# Design review: a nanobody against a Bacillus LexA DNA-binding domain

This site asks a binder to pair with an exposed stretch of backbone, cover a hydrophobic patch and accommodate both acidic and basic side chains around it. The target is a LexA repressor DNA-binding domain-containing protein from Bacillus, and the binder is a 123-residue nanobody.

Target sequence: MRKITERQFETLQVIENYINEKGFAPTYRELMNMLGLTSPSTVKGLLDALKRKEYVTWEAGSPRTLKVIK

Starting nanobody: QVQLVESGGGLVQAGGSLRLSCAASGSTGRIYYAGWYRQAPGKERELVAAIHMNGSTKYADSVKGRFTISRDNAKNTVYLQMNSLKPEDTAVYYCNFILVKKDGGYYDFNDYWGKGTPVTVSS

Predicted starting complex, target first:
């Protein structure tokens, strides 16, 4: 059982919908804008939580490598 | 207690069609992800088709244009329409669901597998 917060699930859905529509991953800035956030640390916190729970992964320092594991 | 109930398998001649069904019983959750996998003797289990909560689909190259995954969210059921079947499609087919359910301020995700339904395509 993998439990995530409502905000974490919203973040996952935004990522999934972006990839579905565009065919490539969002940048940090794009994700911030879509979530209505102004703090990079808040976005990083959401992504780190999703990664710890194996919902997402990425390659550090490589743009547009964010992907959903399932 | 969630159980996945698979149906629609069997024996069919090459060029024929089958429609597999997988229904989640005993669940109040929604389908976040549903996938059909297959395993032939002596081979590893492989993804055949998947459908995501947002409607996007994926297919193995070997089945593109011949197989179609679809769902009925009201019935928590996923289908695999298999057309133009070939002997190399012979395998046990398994459905895999990830169901999501809201529980207070959290979303719970649970992974379930069906027991498999054999498909045999004769030449």
């Amino acid at each position: 059982m993998r439990k995530i917060t409502e905000r974490q699930f919203e973040t996952l859905q935004v990522i999934e919908n972006y990839i579905n529509e565009k065919g490539f991953a969002p940048t940090y800035r794009e994700l911030m804008n879509m979530l209505g956030l102004t703090s990079p640390s808040t976005v990083k916190g959401l992504l780190d939580a999703l990664k710890r729970k194996e919902y997402v992964t990425w390659e550090a320092g490589s743009p547009r490598t964010l992907k959903v594991i399932k | 207690q969630v159980q996945l109930v698979e149906s629609g398998g069997g024996l069919v001649q090459a060029g024929g069609s089958l429609r597999l069904s997988c229904a989640a019983s005993g669940s109040t959750g929604r389908i976040y992800y549903a996938g059909w996998y297959r395993q032939a003797p002596g081979k590893e289990r492989e993804l055949v088709a998947a459908i995501h909560m947002n409607g996007s689909t994926k297919y193995a190259d070997s089945v593109k244009g011949r197989f179609t995954i679809s769902r009925d969210n009201a019935k928590n059921t996923v289908y695999l329409q298999m057309n133009s079947l070939k002997p190399e499609d012979t395998a046990v087919y398994y459905c895999n669901f990830i169901l999501v359910k809201k529980d207070g301020g959290y979303y719970d995700f649970n992974d379930y597998w069906g027991k498999g339904t054999p498909v045999t395509v004769s030449s």

Numbering is sequential along each chain and follows no antibody scheme; "position" always refers to the binder. All structures and effects on binding are computational predictions, not measurements.

In the starting model, CDR3 pairs with the backbone of target R2, I4 and E6, while CDR1 and CDR2 face the helix carrying target F9, L12 and E16. Each trial mutates the template, meaning the best design so far, and is compared with it.

## The helix face and the N-terminal strand

Trial 1 changes Y to N at position 32, Y to R at 33, N to S at 54 and K to G at 102. Binder Y32 covers target F9, L12 and E16, hydrogen bonding to the last, and binder Y33 rests against target K70. Position 54 hydrogen bonds to target E16 and N17, and 102 forms a salt bridge with target E6. If you make these mutations, predicted binding drops sharply. The model cannot place the variant reliably, perhaps because so many anchors change together.

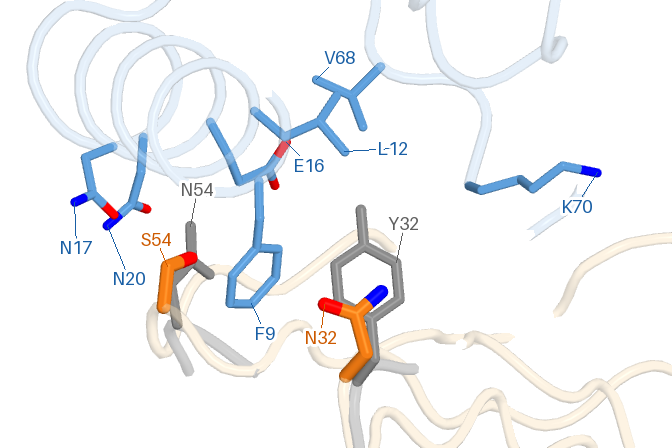
Y to N at position 32 and N to S at 54 near target F9, E16 and N17, with old side chains gray, new ones orange and target residues blue. Throughout, dashed lines are the polar contacts of just the one model drawn; the description keeps to bonds found in a majority of the models.

Trial 2 changes R to T at position 30, Y to V at 107 and F to S at 109. The arginine grazes target F9, the tyrosine lies against target E6 and F9, and the phenylalanine meets target I4, F9 and Y55. Adding these mutations should make binding tighter, and the variant becomes the template.

The backbone pairing survives. Binder V107 keeps the tyrosine's partners, binder S109 hydrogen bonds to target Y55, and binder V100 now reaches target F9. Position 30 has no stable contact, and 102 loses its salt bridge. Smaller side chains may let CDR3 settle more comfortably, though no single mutation can be credited.

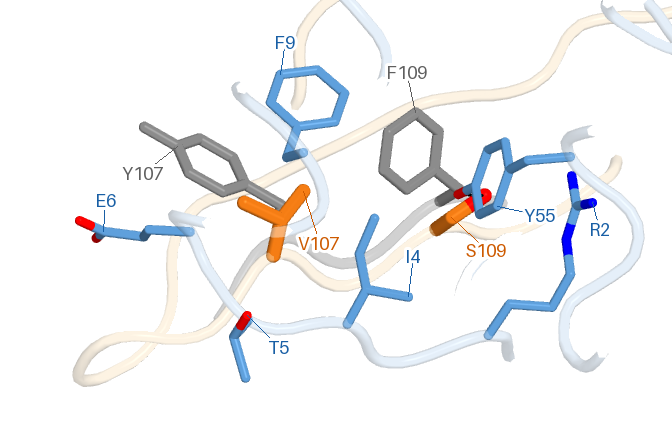
Y to V at position 107 and F to S at 109, beside target I4, E6, F9 and Y55.

Trial 3 changes Y to I at position 32, over the helix face, and D to W at 108, where the aspartate touches target M1 and pairs with target K3. These mutations greatly weaken predicted affinity and are dropped. No dependable pose emerges; losing both the ring and the salt bridge is a plausible cause.

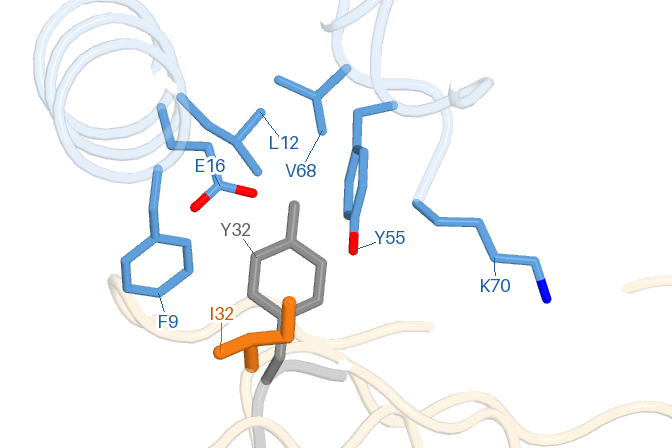
Y to I at position 32, near target F9, L12 and E16.

Trial 4 changes Y to L at position 32 and V to R at 107, replacing residues that both touch target F9. As far as modelled binding goes, the pair is strongly detrimental, and the template stands. The binder's placement becomes uncertain. Leucine cannot supply the side-chain hydrogen bond to target E16, and arginine may suit the nonpolar patch poorly.

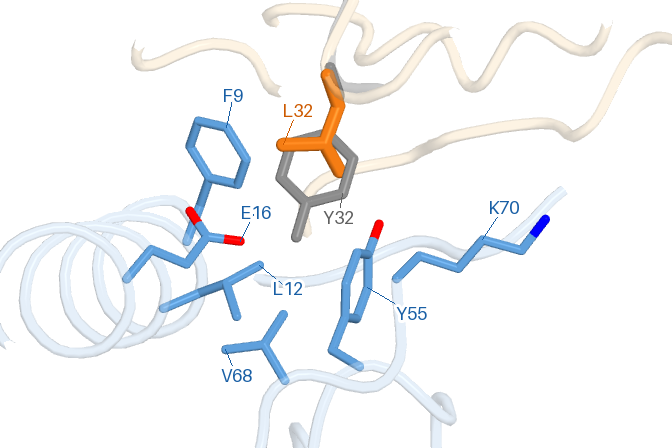
Y to L at position 32, with the variant laid onto the earlier design's pose, near target F9, L12 and E16.

## The rims and the central patch

Trial 5 changes S to E at position 56, which brushes target N20, and N to D at 110, which lies against target M1. The predicted outcome for binding is a decline, so neither is kept. The glutamate meets target N20, and the aspartate adds a hydrogen bond to the backbone of target M1. These contacts do not explain the loss.

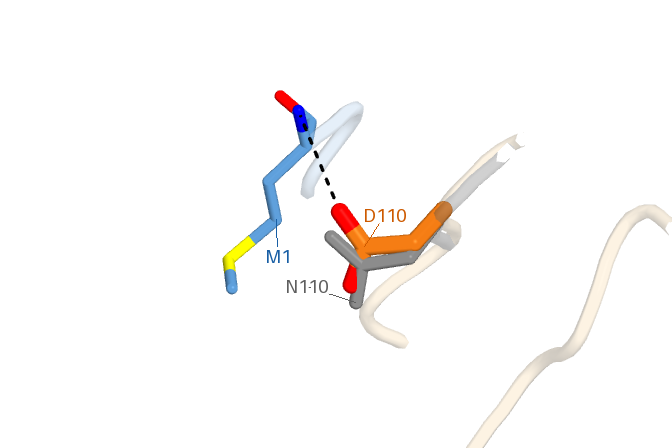
N to D at position 110, beside target M1.

Trial 6 changes Y to L at position 32, on the helix face, and S to N at 56, at the edge of target N20. Placed in the template, the pair shifts predicted binding very unfavorably and is discarded. The complex has no trustworthy arrangement. Leucine at 32 is shared with trial 4, making it the likelier cause.

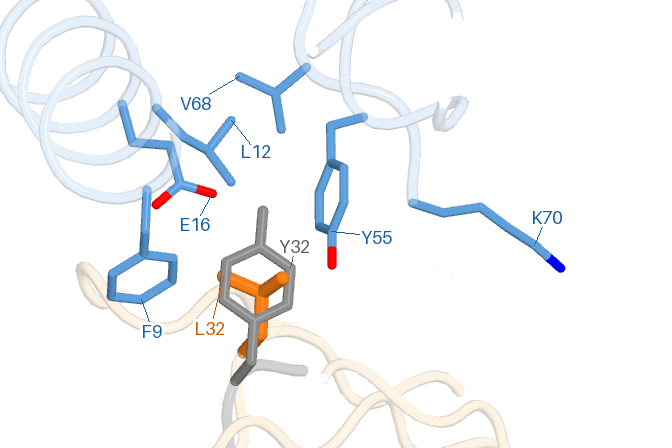
Y to L at position 32, among target F9, L12, E16 and Y55.

Trial 7 changes N to D at position 54, D to L at 103 and N to P at 110. The original residues respectively hydrogen bond to target N17, pair with target K3 and touch target M1. With these mutations, expected binding goes far down, and the template is retained. There is no reliable pose to inspect. Aspartate may repel target E16, while proline could distort the end of the paired CDR3 segment.

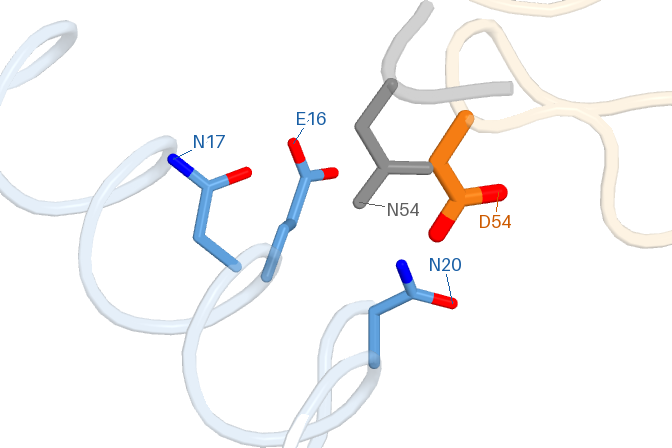
N to D at position 54, near target E16, N17 and N20.

Trial 8 changes Y to N at position 32, over target F9, L12 and E16, and S to N at 109, which bonds to target Y55 and the backbone of target R2. Adding the pair should make binding much weaker, so it is set aside. The model settles on no clear binding mode, plausibly because asparagine is too small and polar to replace the ring.

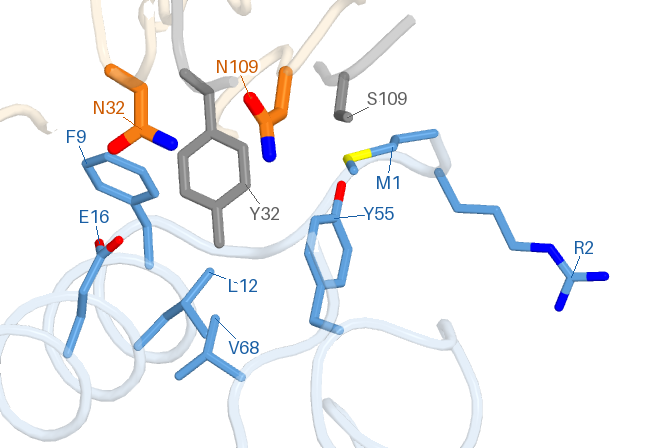
Y to N at position 32 and S to N at 109, with target R2, F9, E16 and Y55.

## The target's two termini

Trial 9 changes Y to D at position 33, Y to V at 106 and D to W at 108. Position 33 supports target K70, 106 spans target K3, I4 and T5, and 108 touches target M1 and pairs with K3. The set substantially weakens computed affinity and is not kept.

Binder D33 only skims target K70, binder V106 reaches only target K3, and the tryptophan keeps its neighbors without the salt bridge. Positions 96 and 98 also lose target K70, suggesting that the ring at 33 helps hold this lysine in a way an opposite charge does not.

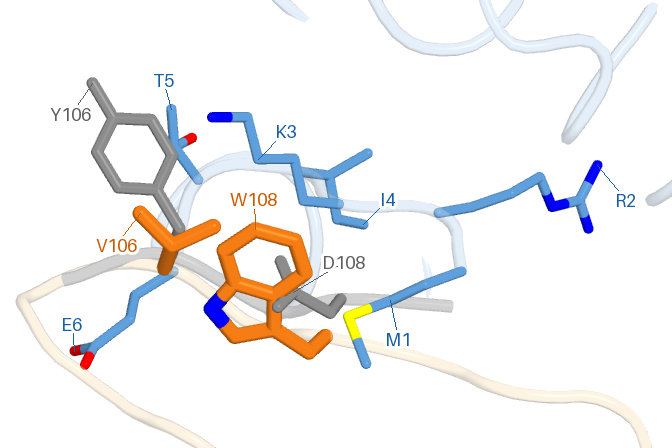
Y to V at position 106 and D to W at 108, along target M1 through E6.

Trial 10 changes Y to K at position 32, on the helix face, and S to Y at 109, a hydrogen-bond partner of target Y55. For predicted binding, the combination is detrimental, and the template stays.

The lysine touches target F9 and forms a salt bridge with E16 but leaves L12. The new tyrosine contacts target R2, I4, F9 and Y55, and both new residues bond to the backbone of target K70. These gains apparently cannot offset poorer coverage of the helix or extra bulk at 109.

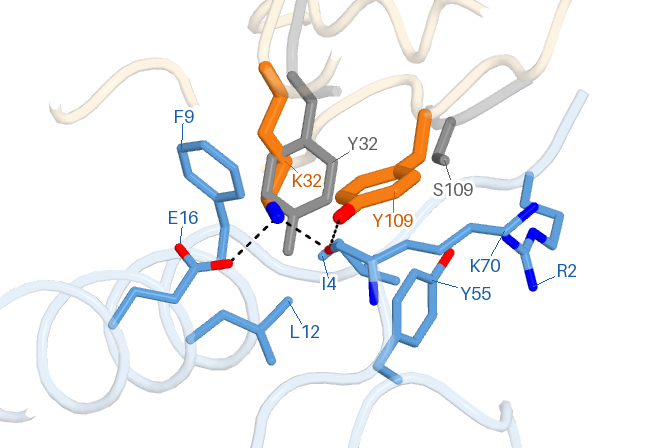
S to Y at position 109 and Y to K at 32, with target F9, E16, Y55 and K70.

Trial 11 changes H to R at position 52, V to I at 100, D to V at 108 and D to E at 111. Position 52 hydrogen bonds to target E16, 100 touches target F9, 108 meets target M1 and K3, and 111 has no persistent partner. The computed outcome for binding is an improvement, and all four mutations enter the template.

Binder R52 forms a salt bridge with target E16 and bonds to the backbone of target K70, whose charge pairs with binder E111. Positions 100 and 108 keep their neighbors, although the salt bridges from 103 and 108 to target K3 disappear. The longer charged side chains probably reach their partners more easily, but their contribution is not isolated.

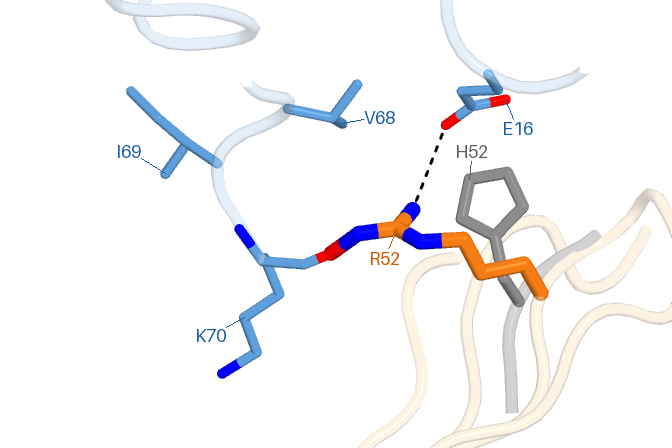
H to R at position 52, near target E16 and K70.

Trial 12 changes K to E at position 58, which has no lasting target contact, and Y to N at 106, which lies along target K3, I4 and T5. In the template, these mutations shift modelled binding favorably, and both are carried forward.

The asparagine keeps target K3 and I4, and the glutamate finds no partner. Binder Y32 gains target Y55, while positions 52 and 109 give up hydrogen bonds gained in trial 11. The contacts offer no clear explanation; a small polar residue may suit 106, or the altered overall charge may help.

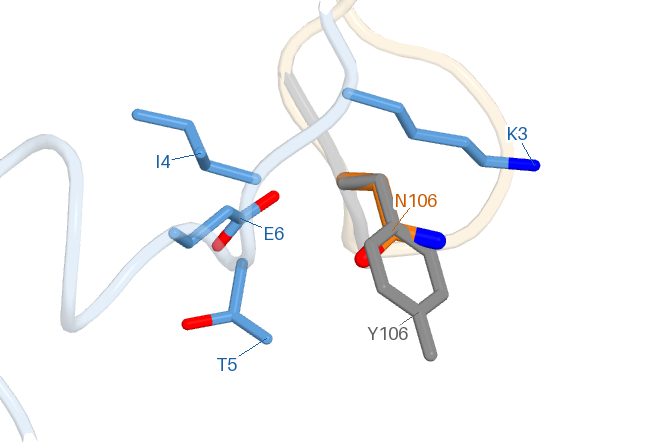
Y to N at position 106, beside target K3, I4 and T5.

## The aromatic patch and the C-terminal lysine

Trial 13 changes Y to H at position 32, Y to T at 33, N to R at 96 and V to S at 108. Position 32 covers target F9, L12, E16 and Y55, positions 33 and 96 hold target K70, and 108 touches target M1 and K3. If you make these mutations, predicted binding falls steeply, so none is kept. The pose is unresolved. Smaller side chains may leave gaps, and arginine may repel target K70.

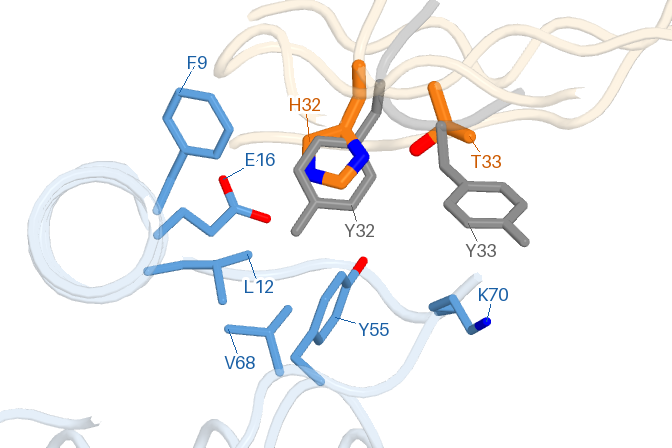
Y to H at position 32 and Y to T at 33, near target F9, E16 and K70.

Trial 14 changes Y to F at position 32, N to V at 54, D to E at 103 and G to R at 105. Positions 32 and 54 hydrogen bond to target E16, with 54 also bonding to target N17. Position 103 grazes target K3, and 105 pairs with the backbone of target E6. Adding this set should make binding weaker, and the template is unchanged.

Phenylalanine preserves the ring's packing and arginine the backbone pairing; valine touches target E16 and N20, and glutamate has no steady partner. The hydrogen bonds from 32 and 54 vanish, suggesting that the helix needs polar partners as well as cover.

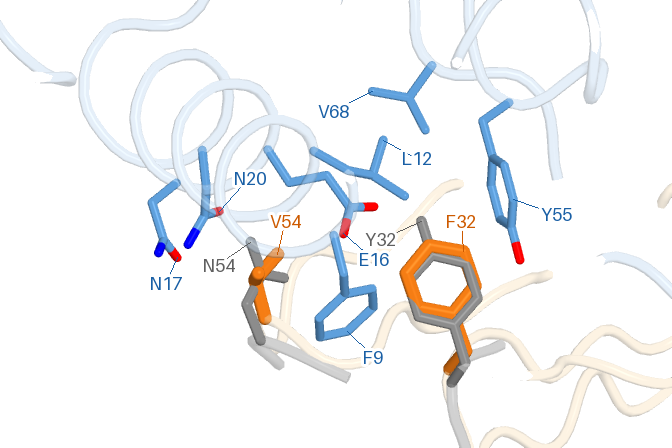
Y to F at position 32 and N to V at 54, with target F9, E16, N17 and N20.

Trial 15 changes N to A at position 96, I to L at 98, D to Y at 103 and N to E at 110. The first two engage target K70, 103 brushes target K3, and 110 rests on target M1. The set markedly weakens predicted affinity and is dropped. Alanine and tyrosine make no stable contact, while leucine and glutamate make only glancing ones. A looser grip on both target termini is the likely cost.

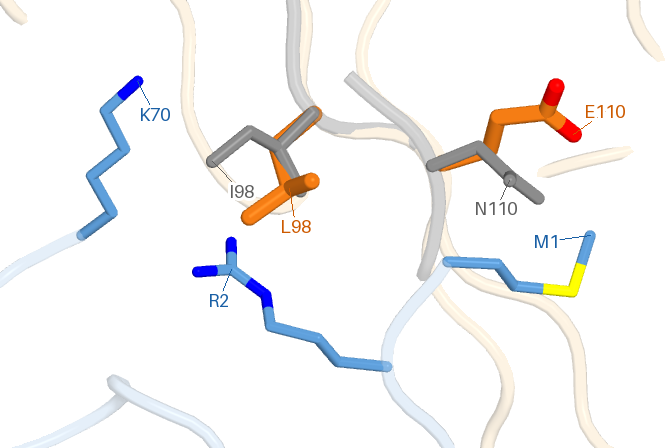
I to L at position 98 and N to E at 110, near target M1, R2 and K70.

## Side chains along the paired strand

Trial 16 changes S to N at position 56, against target N20, and N to I at 106, against target K3 and I4. As far as predicted binding goes, this is detrimental, and neither mutation is retained. Those contacts persist and isoleucine adds target T5, so contacts alone do not explain the decline. It does fit a preference for polarity at 106.

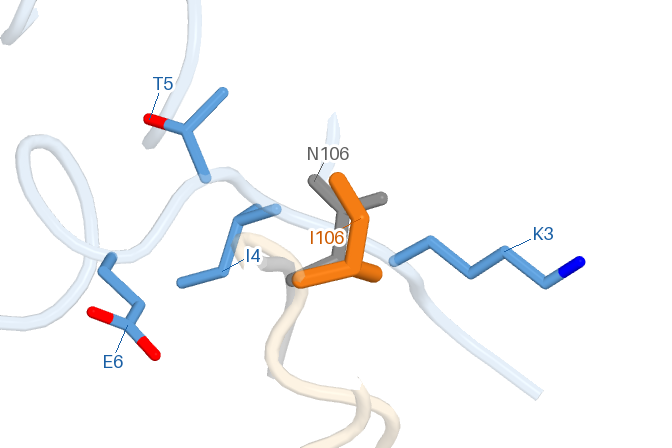
N to I at position 106, beside target K3, I4 and T5.

Trial 17 restores starting residues: N to Y at position 106, V to D at 108 and S to F at 109. In the template, these positions line target M1 through I4, and the serine hydrogen bonds to target R2 and Y55. The modelled outcome for binding is a decline, so the template stands.

The aromatic contacts and salt bridges to target K3 return, but the serine's side-chain bonds are lost. Binder Y32 loses target Y55, and binder framework residue Y37 loses its hydrogen bond to target K70. A ring at 109 may compete with the ring at 32 for space.

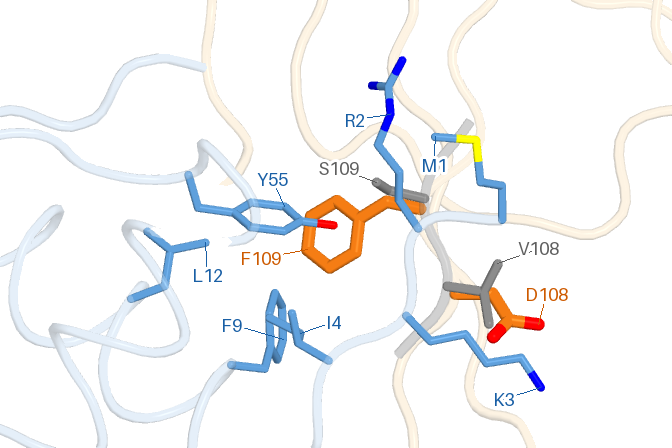
S to F at position 109 and V to D at 108, with target K3, I4, F9 and Y55.

Trial 18 changes Y to E at position 33, N to Q at 96, G to S at 105 and S to R at 109. Positions 33 and 96 hold target K70, 105 pairs with target E6, and 109 bonds to target R2 and Y55. Placed in the template, these mutations shift expected binding very unfavorably and are rejected. No credible pose results, possibly because the lysine's surroundings and the strand pairing are disturbed together.

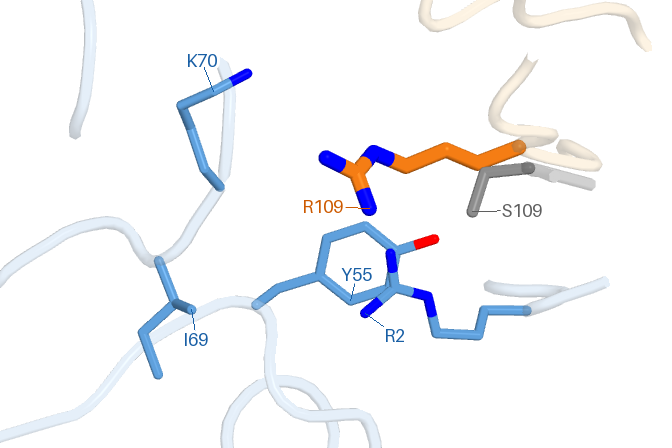
S to R at position 109, near target R2, Y55, I69 and K70.

## The whole interface

The best design comes from trial 12 and also carries the mutations of trials 2 and 11. It has a confidently modelled interface and is predicted to bind far better than the starting nanobody.

Final sequence: QVQLVESGGGLVQAGGSLRLSCAASGSTGTIYYAGWYRQAPGKERELVAAIRMNGSTEYADSVKGRFTISRDNAKNTVYLQMNSLKPEDTAVYYCNFILIKKDGGNVVSNEYWGKGTPVTVSS

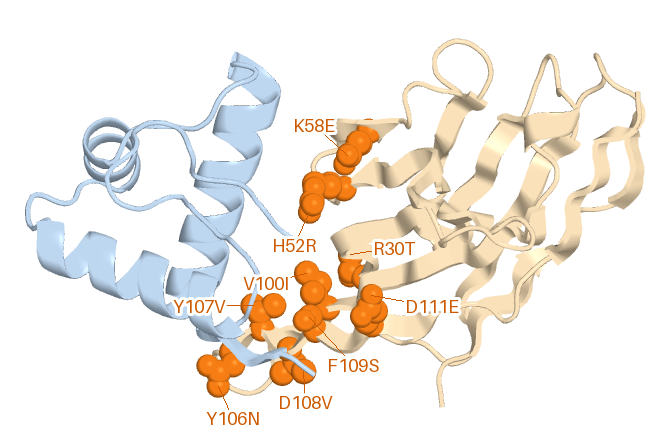
The final complex, with the target pale blue, the binder pale orange and side chains that differ from the start as orange spheres.

Every trial combines mutations, so preferences at individual positions remain inferences. On the helix face, the predictions favor tyrosine at position 32, which covers target F9, L12 and Y55 while hydrogen bonding to E16. Every variant replacing it fares worse. They also favor arginine at 52 and asparagine at 54 as polar partners for this helix, with aliphatic residues at 100 and 107 against target F9.

Along the strand, the predictions favor backbone pairing through positions 105, 107 and 109, with small polar side chains at 106 and 109, valine at 108 and asparagine at 110. Around target K70, they favor packing from binder Y33 and I98, hydrogen bonds from binder Y37 and N96, and a salt bridge from binder E111.

The changes they argue against are removing the rings at positions 32 and 33, giving up the side-chain hydrogen bonds at 54 or 96, and adding bulk at 108 or 109, even when the larger residue touches more of the target.